A surface rich in alanine and glycine poses a chemical problem for an antibody: it has few large side chains to grip and few charges to pair with. The site studied here, on a DUF1176 domain-containing protein from Rhizobium fredii, was such a surface, made largely of loops. All structures and outcomes described here were computational predictions, and none was tested by experiment.

Target sequence: MEPIVARLSARQTLWGICNWAAAYNIGYSFFIVAEGQVTPVVFEDHGSSNGRFQNGVSVLTELVNPSISRDGLTLSATNAGRGAGDCGEKGEWVWDGERFQLLRYGRLDTCRGIVASEWPVIYRANRE

Starting antibody Fv: VH: EVQLVESGGGLVQPGGSLRLSCAASGFEFSLGKMHWVRQAPGKGLEWVASIMLWNGMKSYADSVKGRFTISADTSKNTAYLQMNSLRAEDTAVYYCARQYDEAMDYWGQGTLVTVSS VL: DIQMTQSPSSLSASVGDRVTITCRASQSIDDYLAWYQQKPGKAPKLLIYSTSSLQSGVPSRFSGSRSGTDFTLTISSLQPEDFATYYCQQYLLLPFTFGQGTKVEIK

Co-folded model of the target and the binder:
């Protein structure tokens, strides 16, 4: 799978590298390259099925089926529950200059032909 | 009723280009996947490329990477296969197929691509 | 890549015979295996998905089973319309791969 590449700032480049590719879920790890240093990226998590516990906080070390915004600063991910992509988990993260902040997390556990844009959002960074 | 109709096949010289289309009807063109599968004359089936309709992610067989591009236009319910730098071994009937949740449950009739001097 | 080895490459049988076609995966594919039927000049048609689940509209004389990485398509009583080539396909991992096919000829 092709890497994801985006400039986060004048000095920082984001690289997403495919770790594994299954039939309908493809996993990527992300790294920031700056001034000869390569730093792994972890993502804020809100109870995702693939979350990992680190230092008292749940984080994601991989994103499933990721995509990146045109400005290169927002990552989206969808962890599909089945091949149709009509159930599962979704998340959006934005670069704040230091780390990727979780904007939204949604999930739908019952597969009924519903597109991800319509899945319930159960966490929002700015409450409305 | 689900229907898939391929078009765009023909005779082309080595090194040439061709664009295949797969017009879909009868299902929501925003879920599942579309595939291109080819079959050389007298031979078996070979998977070529896939696109996940719900997120646009694309995958290719090694034999076509860098030469073929799969795409989809959801507003037209159409998938495409742009084939560049064609070789004699690309000669085949090209099928498009839908994969909703499980296996490839609907196939088009196929379009023949012949790459010959 | 997962190789799918299909056997036999061809067979001849009479109407009413029980026909068995085998497909071996080079590694575990769980139950992510499909069987397709292809008649001359036609596109493949899905018969079985998920190892043993019958696609809608497929006659009940077709069945699928598994033992480890060995998968079997069975036609319990061969009919004249079953003259075709049959392919297995794994859909667990990319690249998706097909067996080389089994041609069934009716005597």
């Amino acid at each position: 799978m092709e890497p994801i590449v985006a400039r986060l700032s004048a000095r920082q480049t984001l690289w997403g590298i495919c770790n594994w590719a299954a039939a309908y879920n493809i996993g990527y790890s992300f790294f920031i390259v700056a001034e000869g240093q390569v730093t792994p990226v972890v993502f804020e998590d809100h109870g995702s099925s693939n979350g990992r516990f680190q230092n008292g906080v749940s984080v994601l070390t991989e994103l499933v089926n990721p995509s990146i915004s045109r400005d290169g600063l927002t990552l989206s991910a969808t962890n599909a529950g089945r091949g149709a992509g009509d159930c599962g988990e979704k998340g959006e993260w934005v670069w704040d200059g230091e780390r990727f902040q979780l904007l939204r997390y949604g999930r739908l556990d019952t597969c009924r032909g519903i597109v991800a844009s319509e899945w319930p959002v159960i966490y929002r960074a700015n409450r409305e | 009723e689900v229907q898939l109709v391929e078009s765009g096949g023909g005779l082309v010289q080595p090194g040439g280009s061709l664009r295949l289309s797969c017009a879909a009807s009868g299902f929501e063109f925003s879920l599942g996947k579309m595939h291109w599968v080819r079959q050389a004359p007298g031979k078996g089936l070979e998977w070529v490329a896939s696109i996940m309709l719900w997120n646009g992610m694309k995958s290719y067989a090694d034999s076509v990477k860098g030469r073929f591009t799969i795409s989809a236009d959801t507003s037209k319910n159409t998938a495409y296969l742009q084939m560049n730098s064609l070789r004699a071994e690309d000669t085949a009937v090209y099928y498009c197929a839908r994969q909703y949740d499980e296996a490839m449950d609907y196939w088009g009739q196929g379009t023949l691509v012949t790459v010959s001097s | 890549d997962i190789q799918m080895t299909q056997s036999p490459s061809s067979l001849s049988a009479s109407v009413g015979d029980r026909v068995t076609i085998t497909c071996r995966a080079s590694q575990s594919i769980d139950d992510y295996l499909a069987w397709y039927q292809q008649k001359p000049g036609k596109a493949p048609k899905l018969l079985i998905y998920s190892t043993s689940s019958l696609q809608s509209g497929v006659p009940s004389r077709f069945s699928g089973s598994r033992s480890g990485t060995d998968f079997t398509l069975t036609i319990s009583s061969l009919q004249p319309e079953d003259f075709a080539t049959y392919y297995c396909q794994q859909y667990l991992l990319l690249p998706f791969t097909f067996g080389q096919g089994t041609k069934v000829e009716i005597k």

Numbering is sequential along each chain rather than by an antibody scheme. Antibody residues are labelled heavy or light, and all others belong to the target. Each trial was built on and compared with the current lead, initially the starting Fv.

## Trial 1: heavy 58

Heavy K58I, in CDR-H2, scored below the starting design and was dropped. The lysine had only grazed target Met1, and isoleucine made no lasting contact, although heavy Trp54 gained a hydrogen bond to the Gly83 backbone. These contacts did not explain the decline.

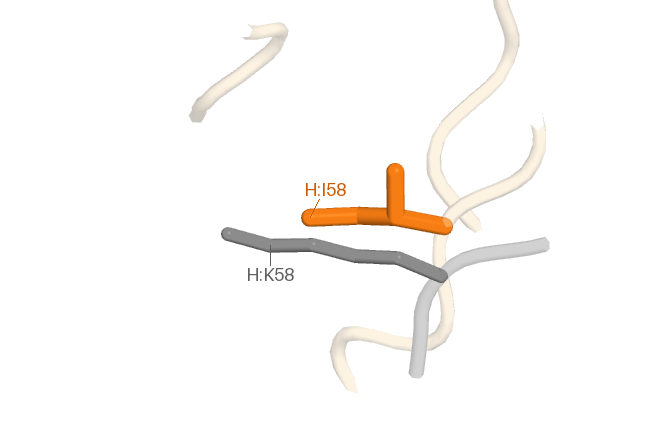
Heavy K58I, with the old side chain in gray and the new in orange; target residues, blue in the close-ups, were too distant to be drawn here. Only one of the repeated predictions is pictured each time, with dashes for its possible hydrogen bonds; the text counts only contacts that most of the models share.

## Trial 2: heavy 57 and 99

Heavy M57I with heavy Q99F was computed to be favorable, and the pair became the current lead. In CDR-H2, heavy Ile57 kept the methionine's contact with Asn65 but gave up Ile26. In CDR-H3, where glutamine had made no steady contact, heavy Phe99 lay against Ala23, Tyr24 and Gly83. Heavy Trp54 and Tyr100 gained hydrogen bonds to the Gly83 backbone, while heavy Asp101 lost its own. A ring bridging two target loops was a plausible source of the gain, but neither edit was tested alone.

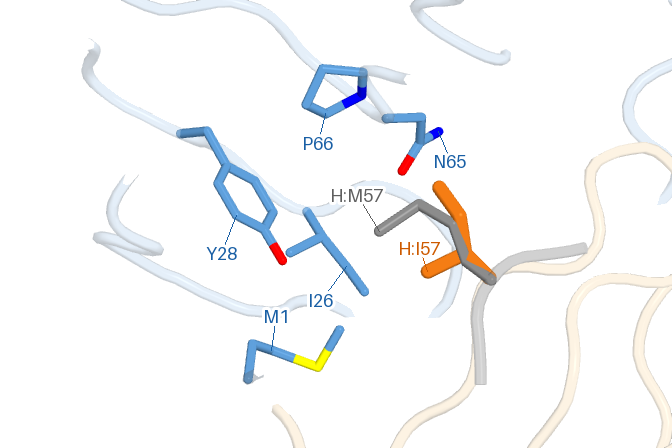
Heavy M57I beside target Met1, Ile26, Tyr28, Asn65 and Pro66.

## Trial 3: light 96

Light F96M, in CDR-L3, was expected to hurt and was not kept. Methionine still rested on Ala23, but the backbone hydrogen bond between heavy Tyr100 and Gly83 disappeared. The rigid phenyl ring may have supported the neighboring loops better than a flexible chain could.

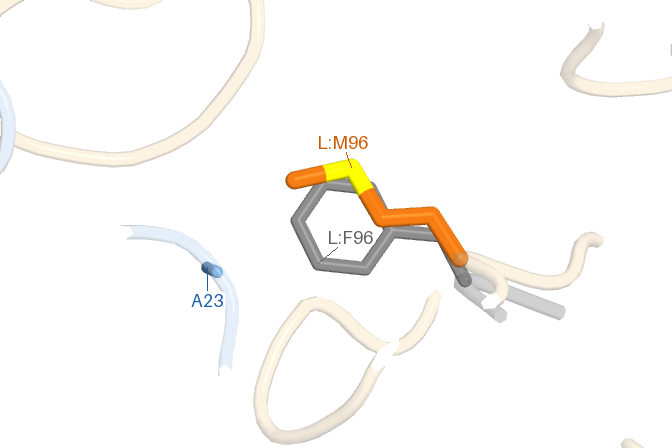
Light F96M beside target Ala23.

## Trial 4: light 94

Light L94Y scored far below the current lead and was discarded. Leucine had packed against Ala21 and shared a backbone hydrogen bond with it. Tyrosine instead contacted Ala22 and Ala23, hydrogen bonding to the latter's backbone. Heavy Asp101 regained its bond to Gly83, but heavy Lys33 lost Tyr24, heavy Met52 lost Asn65, and heavy Trp54 lost its Gly83 bond. The bulky ring probably shifted the fit of both chains.

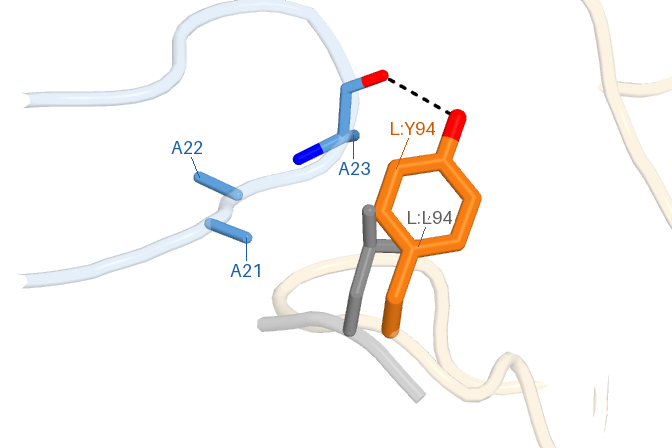
Light L94Y beside target Ala21, Ala22 and Ala23.

## Trial 5: heavy 100 and light 96

Together, heavy Y100V and light F96L were computed to be strongly unfavorable, and both were rejected. Heavy Tyr100 had covered Arg82 and Ala84 and made backbone hydrogen bonds with Gly83 and Ala84, while light Phe96 had met Ala23. With both rings replaced by smaller aliphatic groups, the complex could not be placed reliably, and the share of each edit remained unknown.

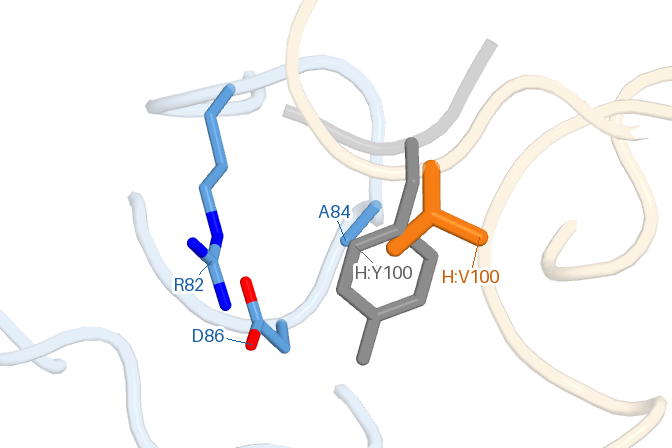
Heavy Y100V with target Arg82, Ala84 and Asp86.

## Trial 6: heavy 100

Heavy Y100W scored about level with the current lead, which stood. Tryptophan preserved the backbone bonds to Gly83 and Ala84 and the packing on Ala84, but not the contact with Arg82. Heavy Asp101 gained a backbone bond with Gly83, while light Leu93 left Ala22. Either aromatic residue seemed able to hold the main chain in place.

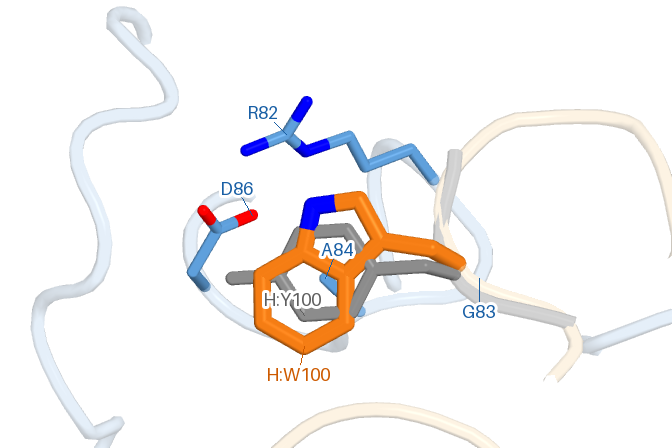
Heavy Y100W with target Arg82, Gly83, Ala84 and Asp86.

## Trial 7: light 91

Light Y91D was computed to be roughly neutral and was not adopted. Both residues only brushed Ala23, and a backbone bond with Gly83 passed from heavy Tyr100 to heavy Asp101. So marginal a contact may explain why a charge could replace a ring.

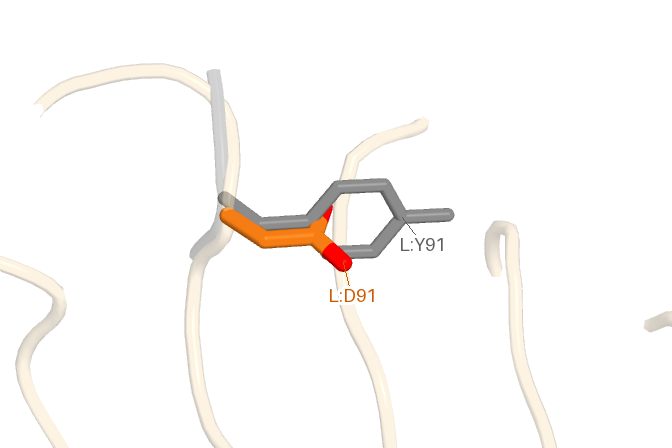
Light Y91D, with no target residue near enough to be drawn.

## Trial 8: heavy 31 and 57

The combination of heavy L31F and heavy I57M was expected to hurt and was set aside. In CDR-H1, phenylalanine added Ala84 and Ile114 to the leucine's contacts with Asp86, Gly113 and Val115. Restoring heavy Met57 recovered Ile26. However, heavy Tyr100 lost its backbone bond with Gly83, so the wider packing may have come at the cost of main-chain alignment.

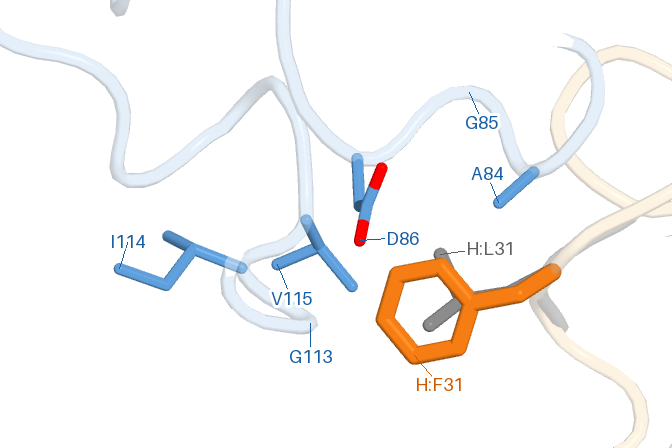
Heavy L31F near target Ala84, Asp86, Gly113, Ile114 and Val115.

## Trial 9: heavy 100 and light 92

Heavy Y100W with light L92H scored above the current lead and replaced it. As in trial 6, tryptophan kept the backbone bonds and left Arg82, and heavy Asp101 gained a backbone bond with Gly83. Because heavy Y100W alone had been neutral, the gain pointed to the histidine or to the pairing. The contacts did not show why, since light His92, like the leucine, merely skimmed Ala22 and Ala23.

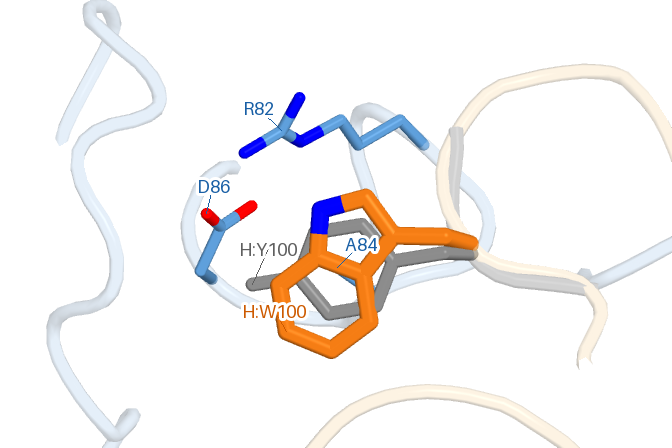
Heavy Y100W near target Arg82, Ala84 and Asp86.

## Trial 10: heavy 59

Heavy S59D was expected to make little difference, and serine was retained. Serine had been at the fringe of Met1 and Ile26, whereas aspartate packed against Met1. This closer approach to the target's first residue brought no salt bridge or hydrogen bond.

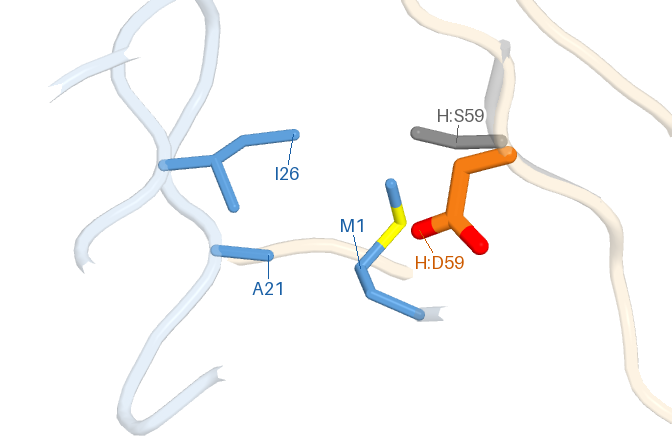
Heavy S59D with target Met1, Ala21 and Ile26.

## Trial 11: heavy 33

Heavy K33L, in CDR-H1, was computed to be favorable and was carried forward. Lysine had hydrogen bonded to the Ala23 backbone and lain against Tyr24; leucine gave up both and settled on Gly83. Burying a charged amine means stripping away its water, and a bond to a neutral carbonyl may not have repaid that cost.

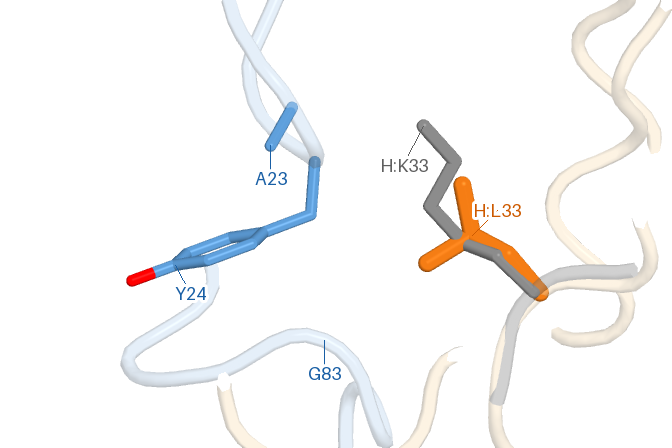
Heavy K33L among target Ala23, Tyr24 and Gly83.

## Trial 12: light 32 and 94

Light Y32E and light L94K together scored about the same as the current lead and were not taken up. Neither residue at light 32, in CDR-L1, engaged the target steadily. Light Lys94 preserved both the packing and the backbone bond with Ala21. Unlike the tyrosine of trial 4, its slender chain apparently fitted where leucine had.

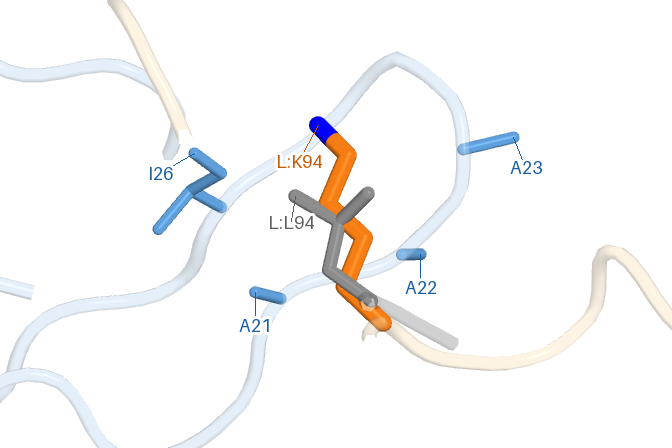
Light L94K near target Ala21, Ala22, Ala23 and Ile26.

## Trial 13: heavy 31 and light 94

Heavy L31Y with light L94V was expected to hurt substantially, and the current lead stayed. Tyrosine reached Ile114 and hydrogen bonded to the backbones of Gly113 and Val115, but lost the leucine's contact with Ala84. Light Val94 kept both interactions with Ala21, and light Phe96 gained Ala22. The contacts did not account for so large a decline, which could have come from either edit.

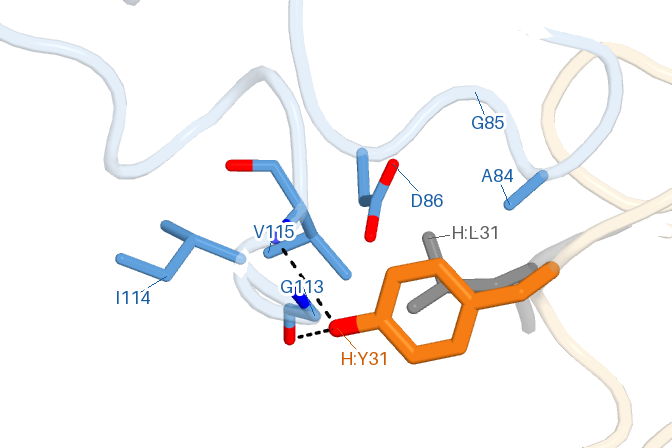
Heavy L31Y near target Ala84, Asp86, Gly113, Ile114 and Val115.

## Trial 14: heavy 59 and light 96

Heavy S59G plus light F96Y scored below the current lead, so neither was kept. Glycine lost the serine's faint contacts. Light Tyr96 stayed on Ala23 and added a hydrogen bond to its backbone. Light Tyr91 also closed on Ala23, while heavy Phe99 lost it. The hydroxyl may have crowded this small residue, or glycine may have loosened CDR-H2.

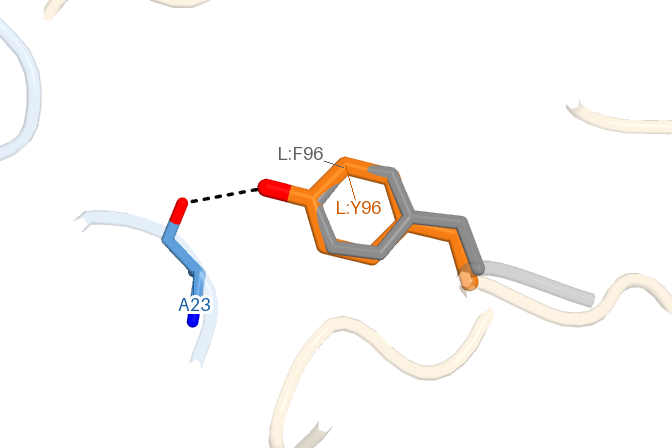
Light F96Y next to target Ala23.

## Trial 15: heavy 31 and 57

Heavy L31I and heavy I57V were jointly computed to be very unfavorable and were discarded. Heavy Ile31 kept Ala84 and Gly113 but no longer reached Asp86 or Val115. Heavy Val57 lost Asn65 and only grazed Met1 and Ile26, and heavy Met52 lost Asn65 too. Branching closer to the backbone at one position and shortening the other probably thinned the packing in both places.

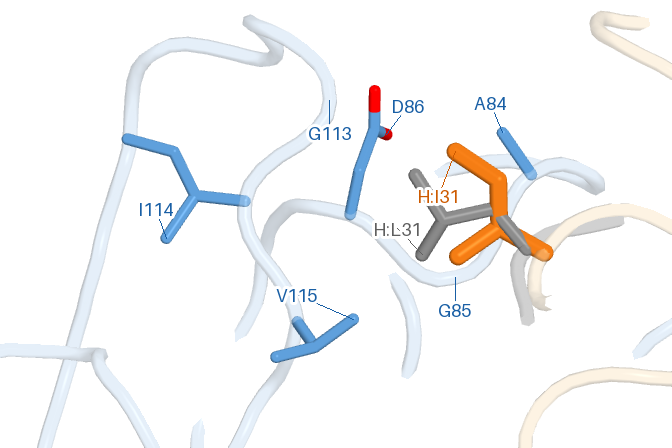
Heavy L31I with target Ala84, Asp86, Gly113 and Val115.

## Trial 16: heavy 31 and 33

Pairing heavy L31Y with heavy L33I was expected to hurt, and both leucines remained. This time tyrosine kept Ala84 while again adding Ile114 and bonds to the Gly113 and Val115 backbones. Heavy Ile33 contacted Tyr24 as well as Gly83, and heavy Glu102 also reached Tyr24, but heavy Met52 lost Asn65. As in trial 13, the tyrosine's new bonds did not yield a better design, although its own effect was not isolated.

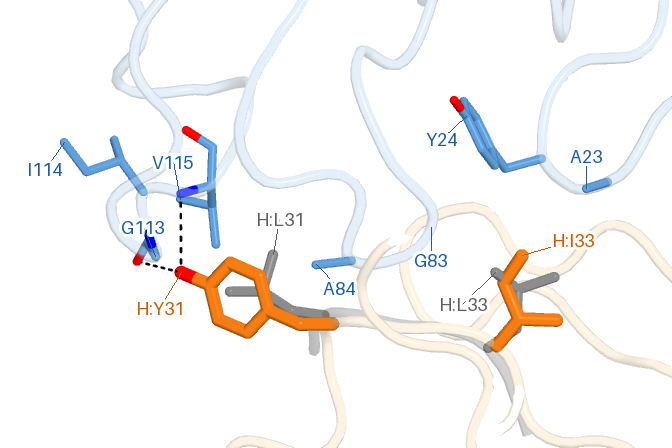
Heavy L31Y and L33I with target Ala23, Tyr24, Gly83, Ala84, Gly113, Ile114 and Val115.

## Trial 17: heavy 32 and light 96

Heavy G32D with light F96H scored far below the current lead and was rejected. Heavy Gly32 had shared a backbone hydrogen bond with Ala84, whereas aspartate made only glancing contact with Gly83 and Ala84. Light His96 remained on Ala23, and heavy Leu33 gained Tyr24. A charged side chain may have blocked the close approach that glycine allowed, though the more polar ring could also have contributed.

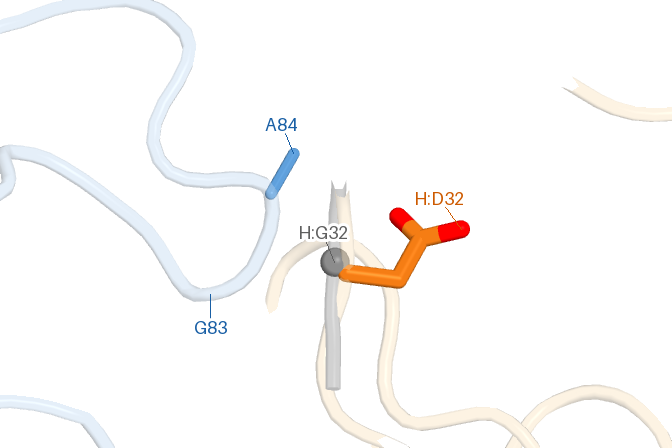
Heavy G32D beside target Gly83 and Ala84.

## The final design

The best design overall was the one from trial 11, carrying heavy K33L, M57I, Q99F and Y100W and light L92H. It scored far above the starting Fv, and its interface was predicted with confidence.

Final antibody Fv: VH: EVQLVESGGGLVQPGGSLRLSCAASGFEFSLGLMHWVRQAPGKGLEWVASIMLWNGIKSYADSVKGRFTISADTSKNTAYLQMNSLRAEDTAVYYCARFWDEAMDYWGQGTLVTVSS VL: DIQMTQSPSSLSASVGDRVTITCRASQSIDDYLAWYQQKPGKAPKLLIYSTSSLQSGVPSRFSGSRSGTDFTLTISSLQPEDFATYYCQQYHLLPFTFGQGTKVEIK

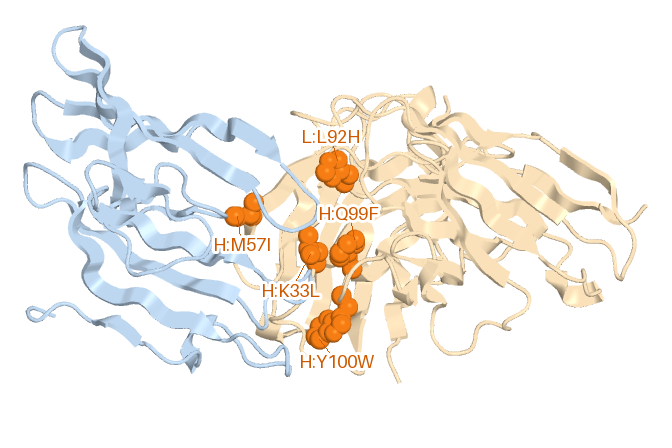
The whole final complex, with the target in pale blue, the antibody in pale orange and side chains that differ from the start as orange spheres.

## What the predictions favored

The predictions favored backbone pairing surrounded by well-fitted nonpolar side chains. Heavy Gly32, Trp100 and Asp101 paired with the main chain of target Gly83 and Ala84, and light Leu94 with that of Ala21. Glycine suited heavy 32, either tyrosine or tryptophan served at heavy 100, and light 94 tolerated lysine but not tyrosine.

Around these bonds, the preferred design placed uncharged leucine at heavy 33 against Gly83, and phenylalanine at heavy 99 and light 96 against Ala23. Heavy Leu31 spanned Ala84, Asp86, Gly113 and Val115. Heavy Met52 and Ile57 packed around Asn65, as did heavy Trp54, which also covered Thr78, Ala80 and Gly85 but was never varied. Light His92 accompanied a gain that remained unexplained.

The predictions argued against lysine at heavy 33, isoleucine at heavy 58 and a bulky ring at light 94. Every design that replaced heavy Leu31, Gly32 or Ile57, or light Phe96, also scored lower, though of these only light F96M was tested alone. Added charges at heavy 59 and light 32, 91 and 94 brought no computed benefit, and extra side-chain hydrogen bonds were no guarantee of one. Edits that preserved the backbone pairing and fitted compact hydrophobic groups around it had the best predicted prospects.